Client: The target is a DsbA family protein from Peptoniphilaceae.

Target sequence: MEMKLYIFSDVVCPWSYGEEKVLRAIDYIYGEQVEQYNIMGGLIADYHDILPMNMKDKDSDEIANGILFQLWKAGYSIHKMPIMDKPPKLLSRENVSTYPLNISFVAARMSDETLANKYLRKLRESTILDGLNTMDDSIQLSIAEDVGIDGEIFLENLRDGASEEFLEDRISSFDRRFTNYPNFMYTDDKGREKLLTGYKSLEELISFLEEQKPNLVRREINLNKNEVYNFIKNYERVFFIELVELFKEETKLKEIIDELSIENKIKVKELEKGTELTLK

Starting binder: GPTDEELYEIFYPILKEYRADLRELVKKYIKENNEDVDPNDLLEQVMEVYFELLLQGALAVFGDQWPDLTPEQKEARMRRIMRRALRRVEEEDQ

The predicted pose of the binder on its target:
Amino acid sequence: MEMKLYIFSDVVCPWSYGEEKVLRAIDYIYGEQVEQYNIMGGLIADYHDILPMNMKDKDSDEIANGILFQLWKAGYSIHKMPIMDKPPKLLSRENVSTYPLNISFVAARMSDETLANKYLRKLRESTILDGLNTMDDSIQLSIAEDVGIDGEIFLENLRDGASEEFLEDRISSFDRRFTNYPNFMYTDDKGREKLLTGYKSLEELISFLEEQKPNLVRREINLNKNEVYNFIKNYERVFFIELVELFKEETKLKEIIDELSIENKIKVKELEKGTELTLK
Amino acid sequence: GPTDEELYEIFYPILKEYRADLRELVKKYIKENNEDVDPNDLLEQVMEVYFELLLQGALAVFGDQWPDLTPEQKEARMRRIMRRALRRVEEEDQ
């Protein structure tokens, strides 16, 4: 490991979700050289804060979720990471905050740091694309076990410690005065913090990393059928835009995907917003 | 990064589509909750909340392209661009 990249985000922040395609590309390019460490800043403390002034003393799940969905659609318009085709049922009188999803990630991080990012990605997909009620502890547990986290340890941490650790994550974000997500931080050998704020392209993030650590070695990227297949095998659920982010050559990628599909090596699922690729 | 005109062209279709969607959301809310409110007034209030949240996202995505501006100046510039786009959407609704 050459560097630890701190990533400040929120589970359902539209731009943090869009960044997933870039972060996966970074993982592919640098592997274990760059440890990605996610810190939860929190997005919505109380959904009444995102209601109109004359509705702040009323409960309106539909308006709050509708506004959130429109922000997800604005995100999609720019980053092209797939989202669901209808408003979520995420915020409610019982769940006025997005903080429970951040606490859930923190519980996963406390349970197994090596699987935490896989949990976060699956939690984002389940919430933003699949429309699952991820505020439900049983759904969170299912996701944790599916990525290989011990379910008993996950539930223990979720019930005890995760909320306090999430508070520390929020304090970390407040100390740096972050008001939007995502944000990136590296602390050099002299303890100096280097910040990169906002949603970043792959090229921008590569430039930031290599400016801080010129000795990073990029994986040799060869756009061919075998490399694309191995990418899908490695990450299991892949979106076409993630291949475009890494490999760039969209027309060649379409040809490769068609070939892999014809050969029954991958499953291509067309979504309302995007294309999902899995092993067959 | 994108010029101010390119940013306007990015946000115009976003604001147009989402205004139409938010209009349908408002109508559904009023009907289901038997609210005695003017749908257009509620839509404008919902749009204002959405606009402010989208503005923060726009700054997160594009704000660093203006390194010589203060945060306040970045916000003012992006707000001007997005207000121009929203004004066009509103004129088209007439």

Consultant: Every structure and outcome here is a computed prediction, not a measurement.

Client: Is the binder mutation L25T an upgrade over the starting sequence?

Consultant: Yes, a predicted upgrade. In helix 1, L25 rests against target E62, I63 and G66, while threonine keeps only the first two. Binder K28 now meets target E62, and L22 leaves target Q70. A shorter side chain may help the helices settle together. This design becomes the parent sequence.

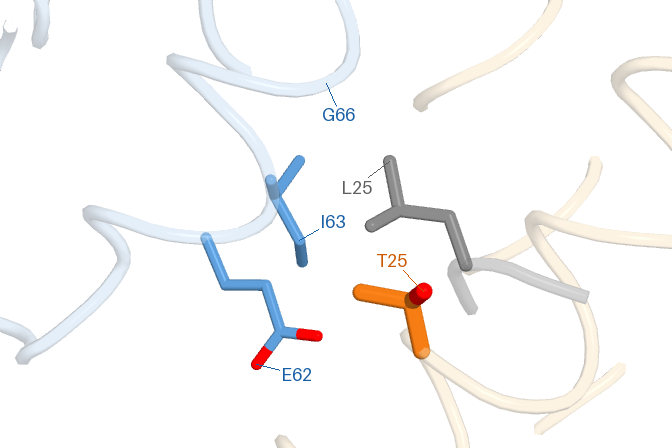
L25T beside target E62, I63 and G66, with the old side chain gray, the new one orange and target residues blue. In every panel, a dashed line is a polar contact in that particular model; some don't hold up in repeat predictions, and the text doesn't count them.

Client: Say we engineer in Y18W. Gain, loss, or no real change in binding?

Consultant: A large predicted loss. Tyrosine lies against target Q70, and tryptophan adds hydrogen bonds to it, but binder Y50 loses target L71. The bigger ring may disturb neighboring packing.

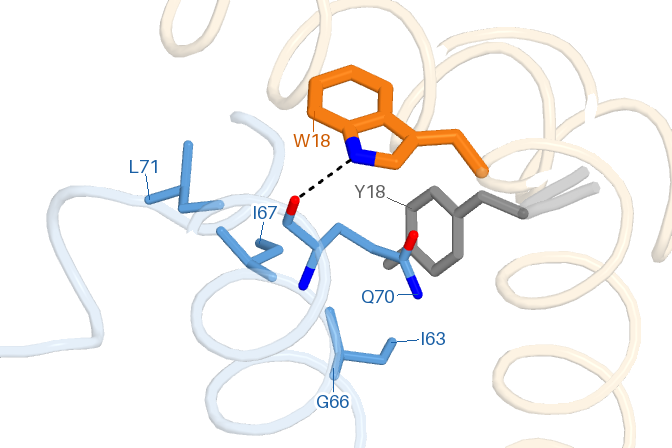
Y18W near target I67, Q70 and L71.

Client: Suppose we introduce L54T. What happens to binding?

Consultant: It is expected to weaken sharply. L54, in helix 2, only grazes target L71 and A74, and threonine grazes L71 alone. Those contacts hardly explain it, though threonine's poorer fit in helices might contribute.

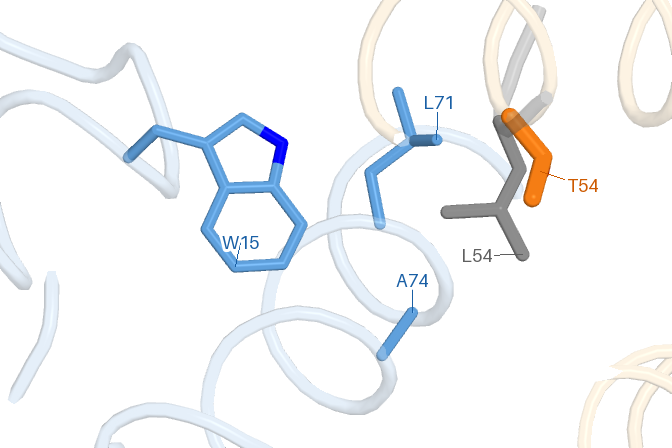
L54T near target W15, L71 and A74.

Client: Is L54K with V61T an upgrade over the parent sequence?

Consultant: No, a steep predicted downgrade, with no reliable bound arrangement. Binder V61 normally sits against target W15 and Y199. Both mutations make hydrophobic positions more polar, and their effects cannot be separated.

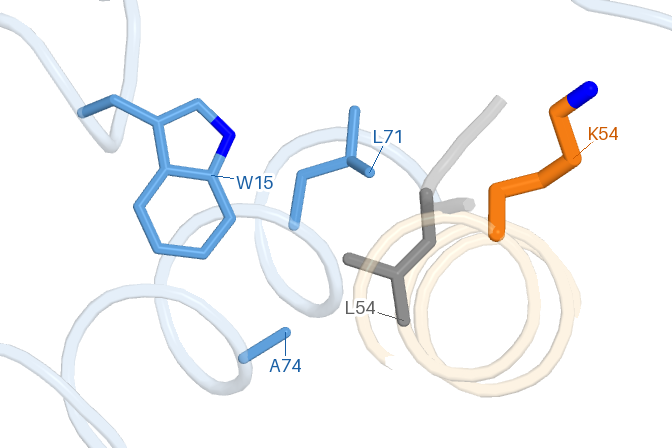
L54K laid onto the parent's pose, near target W15, L71 and A74.

Client: Say we make N33R. Gain, loss, or no real change?

Consultant: A predicted loss. Late in helix 1, N33 brushes target K58 and D59. Arginine hydrogen-bonds to that aspartate's backbone, but binder T25 loses target E62. The new bond may not repay the cost of pinning down a long side chain.

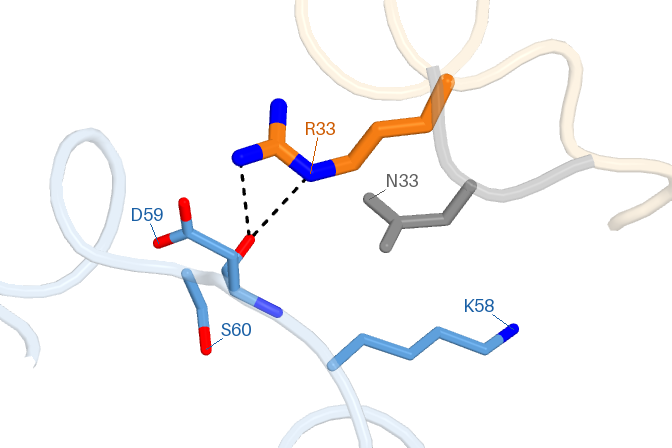
N33R beside target K58, D59 and S60.

Client: What happens to binding if we introduce V49R?

Consultant: It is predicted to weaken. V49, in helix 2, covers target I50, L51 and P52. Arginine bonds to the backbone of L51 but gives up I50, and its charge probably suits this hydrophobic patch poorly.

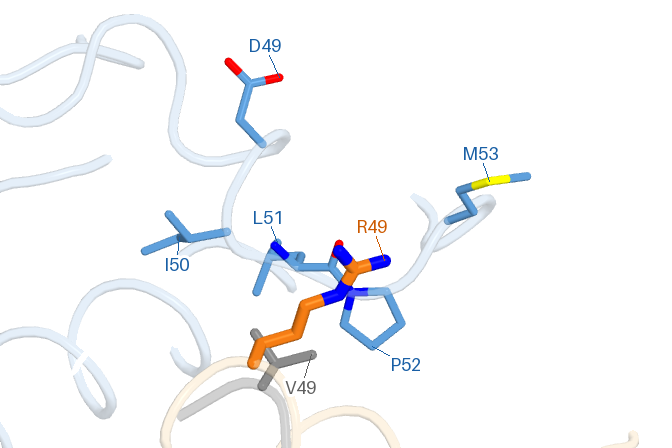
V49R beside target I50, L51 and P52.

Client: Is V46E an upgrade?

Consultant: No, a major predicted downgrade. Binder V46 nestles among target P52, I63 and I67, whereas the glutamate design has no dependable placement. Burying a charge among nonpolar residues is the likely problem.

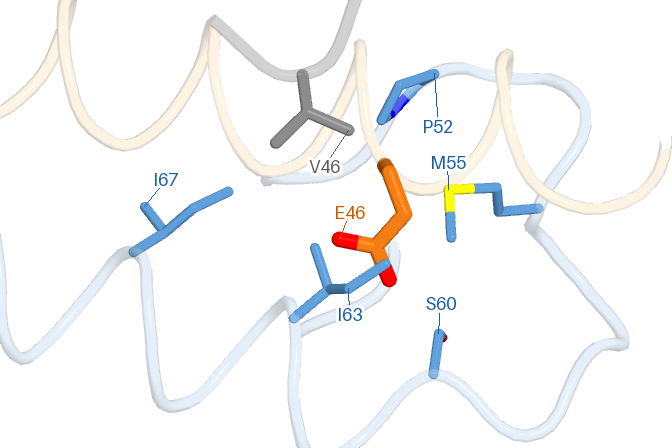
V46E laid onto the parent's pose, near target P52, I63 and I67.

Client: Say we combine E32Q and A60M. Gain, loss, or no real change?

Consultant: A predicted gain. In helix 2, A60 hardly reaches target N180, while methionine lies along target N180, Y181 and G198, with a backbone hydrogen bond to Y199. Binder Q32 only skims target E62, but removes a negative charge near it. Binder N33 also gains a bond to target D59's backbone. Either mutation could be responsible, and both join the parent sequence.

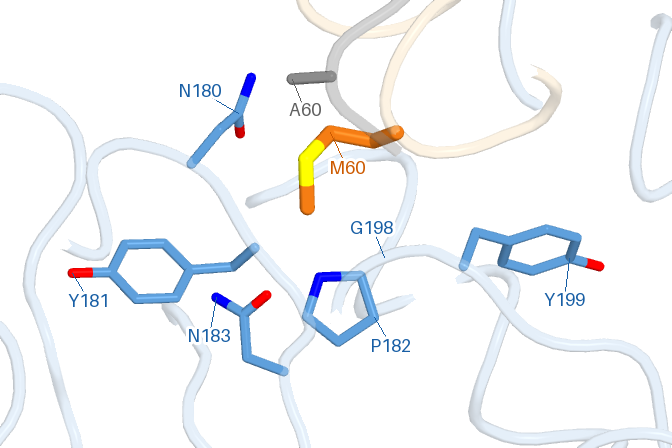
A60M beside target N180, Y181, G198 and Y199.

Client: Suppose we add M60Q and D64G. What happens?

Consultant: Little predicted change, so the parent sequence stays. Glutamine keeps methionine's contacts and adds hydrogen bonds to target N183 and the backbones of N180 and P182. Glycine removes binder D64's salt bridge with target K200. The effects may cancel, or both may be small.

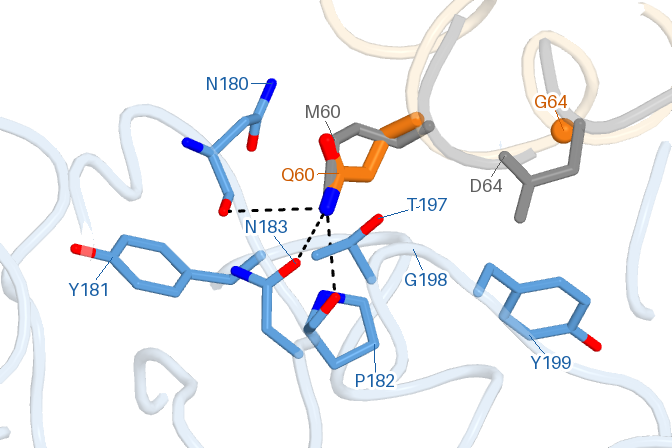
M60Q and D64G, with target N180, P182, N183 and Y199.

Client: Is T25M with V46A an upgrade?

Consultant: No, a large predicted downgrade. Binder M25 trades target E62 for G66, while A46 loses target I63 and I67 and scarcely reaches P52. Alanine may leave a hollow, and methionine restores bulk at 25, but neither can be blamed alone.

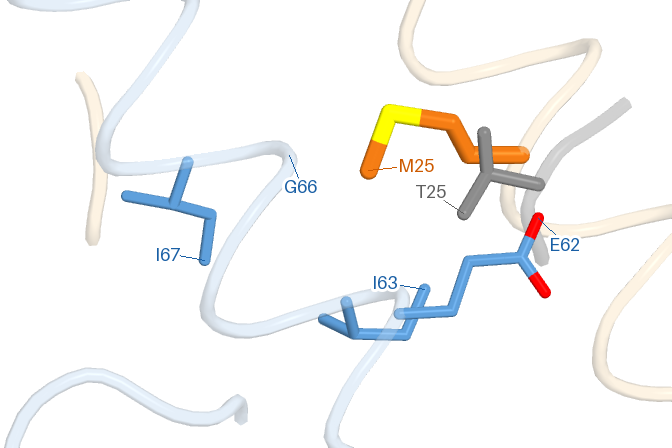
T25M beside target E62, I63 and G66.

Client: Say we engineer in Y50W. Gain, loss, or no real change?

Consultant: A predicted loss. Binder Y50 presses against target Q70 and L71 and hydrogen-bonds to Q70's backbone. Tryptophan adds target I67 but drops that bond, suggesting the hydroxyl is worth more than extra surface.

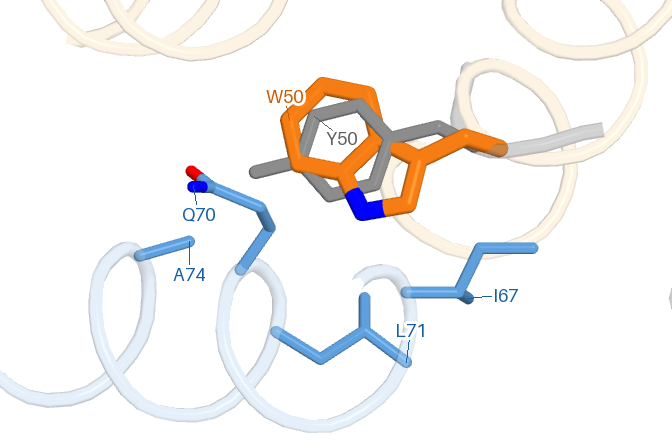
Y50W beside target I67, Q70 and L71.

Client: Suppose we introduce V61L. How does binding respond?

Consultant: It is expected to weaken greatly. Leucine still meets target W15 and Y199, but far away, binder Y29 loses target K58 and D59, and N33 loses its bond to target D59. The longer side chain may tilt the whole binder.

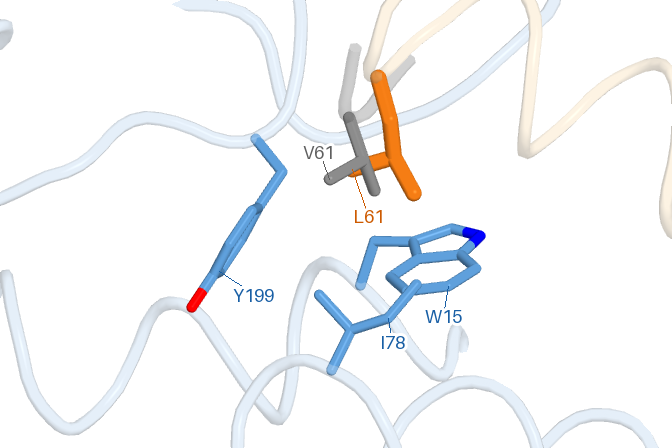
V61L near target W15, I78 and Y199.

Client: Is Y29N an upgrade over the parent sequence?

Consultant: No, a severe predicted downgrade, leaving no trustworthy complex. From helix 1, Y29 spans target M55, K58, D59, S60 and I63. Asparagine is probably too small and polar to replace that ring.

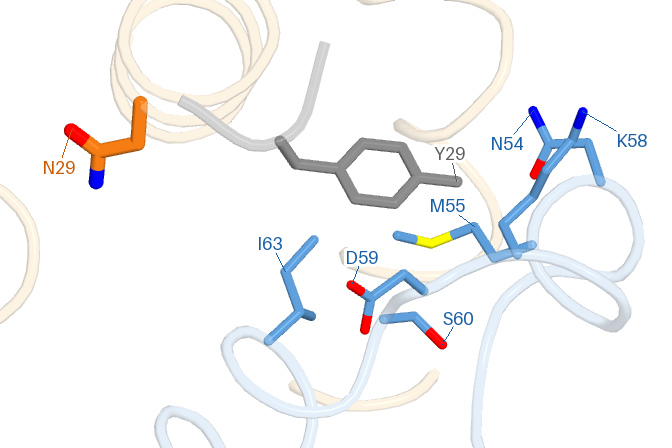
Y29N laid onto the parent's pose, near target M55, S60 and I63.

Client: Say we make N33H. Gain, loss, or no real change?

Consultant: A predicted loss. Histidine gives up N33's bond to target D59's backbone, and binder K28 and Y29 lose target E62 and D59, respectively. Arginine makes that bond yet also fares worse, so disturbed neighbors may matter more.

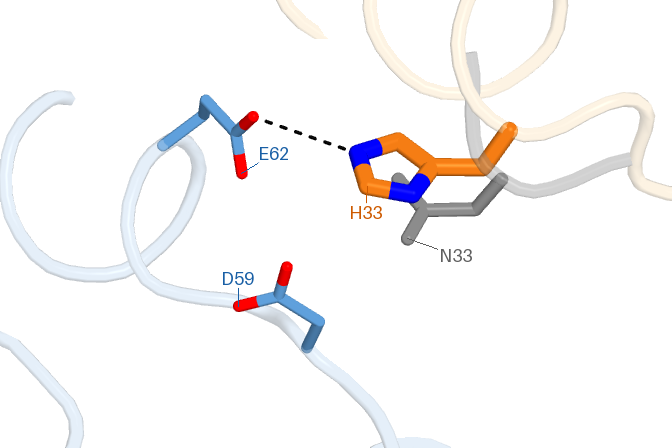
N33H near target D59 and E62, with the old binder laid onto the new pose.

Client: What happens if we introduce L42K and M60H together?

Consultant: Predicted binding falls steeply, with no convincing placement. In the parent sequence, L42 touches target M55, and M60 lies on the target loops around N180 and G198. Either mutation could spoil that packing.

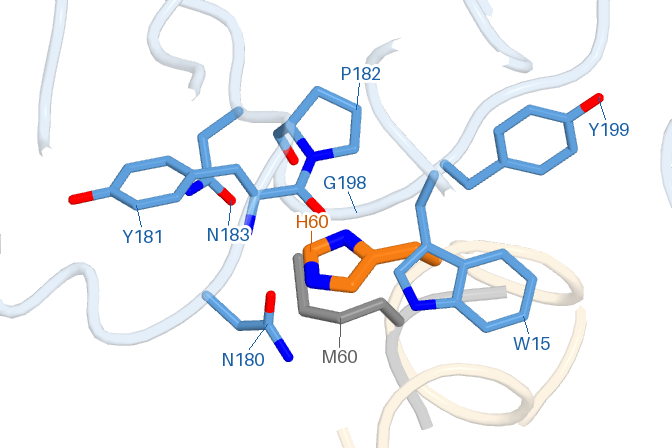
M60H laid onto the parent's pose, near target N180, Y181 and G198.

Client: Is Y18A an upgrade?

Consultant: Yes, a predicted upgrade, and it carries forward. Alanine still touches target Q70, binder D21 now does too, and L22 reaches target G66 and I67. Less bulk seems to let helix 1 sit closer, consistent with tryptophan's poor showing. The gain comes despite binder Y29 losing target K58 and N33 losing its bond to target D59.

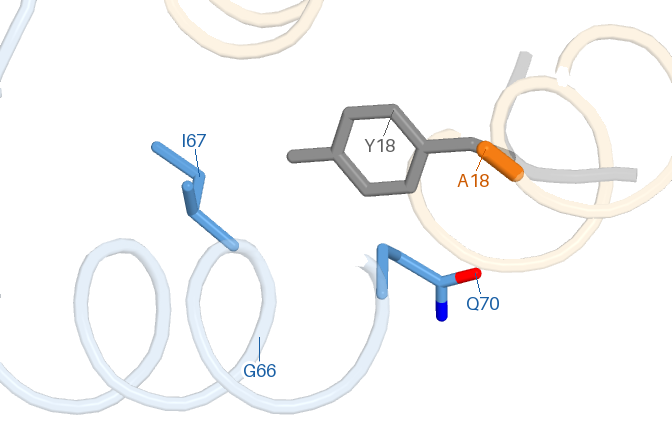
Y18A beside target G66, I67 and Q70.

Client: Which design is best overall?

Consultant: The one carrying Y18A, L25T, E32Q and A60M, predicted to bind far better than the start.

Its sequence: GPTDEELYEIFYPILKEARADLRETVKKYIKQNNEDVDPNDLLEQVMEVYFELLLQGALMVFGDQWPDLTPEQKEARMRRIMRRALRRVEEEDQ

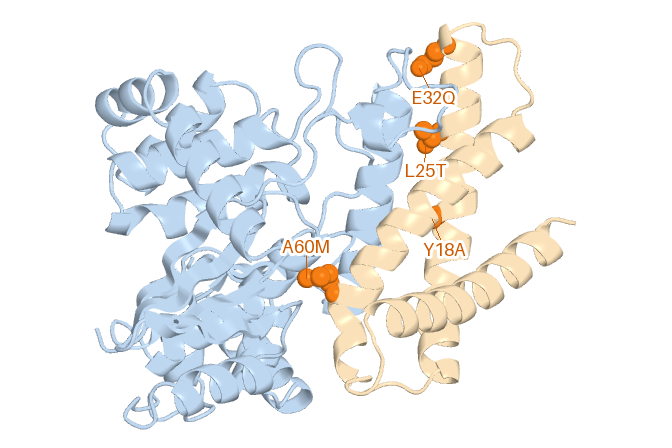
The final complex, target pale blue and binder pale orange, with side chains that differ from the start as orange spheres.

Client: What does this target want from a binder?

Consultant: On binder helix 1, the predictions favor small residues at 18 and 25, facing the target helix from E62 to Q70, and a broad ring at 29 against target M55 and I63.

On helix 2, they favor compact hydrophobic residues at 46 and 49 for target I50, P52, I63 and I67, tyrosine at 50 for target Q70's backbone, leucine at 54, and valine at 61 against target W15 and Y199. Methionine or glutamine at 60 reaches the target loops, though neither appears as a lone mutation. Binder E17, D21, K28, E35 and D64 supply modelled salt bridges whose individual worth is unknown.

The predictions argue against charge at binder 46 or 49, shrinking 29, and extra bulk at 18, 33, 50 or 61. An added hydrogen bond does not by itself make a better design.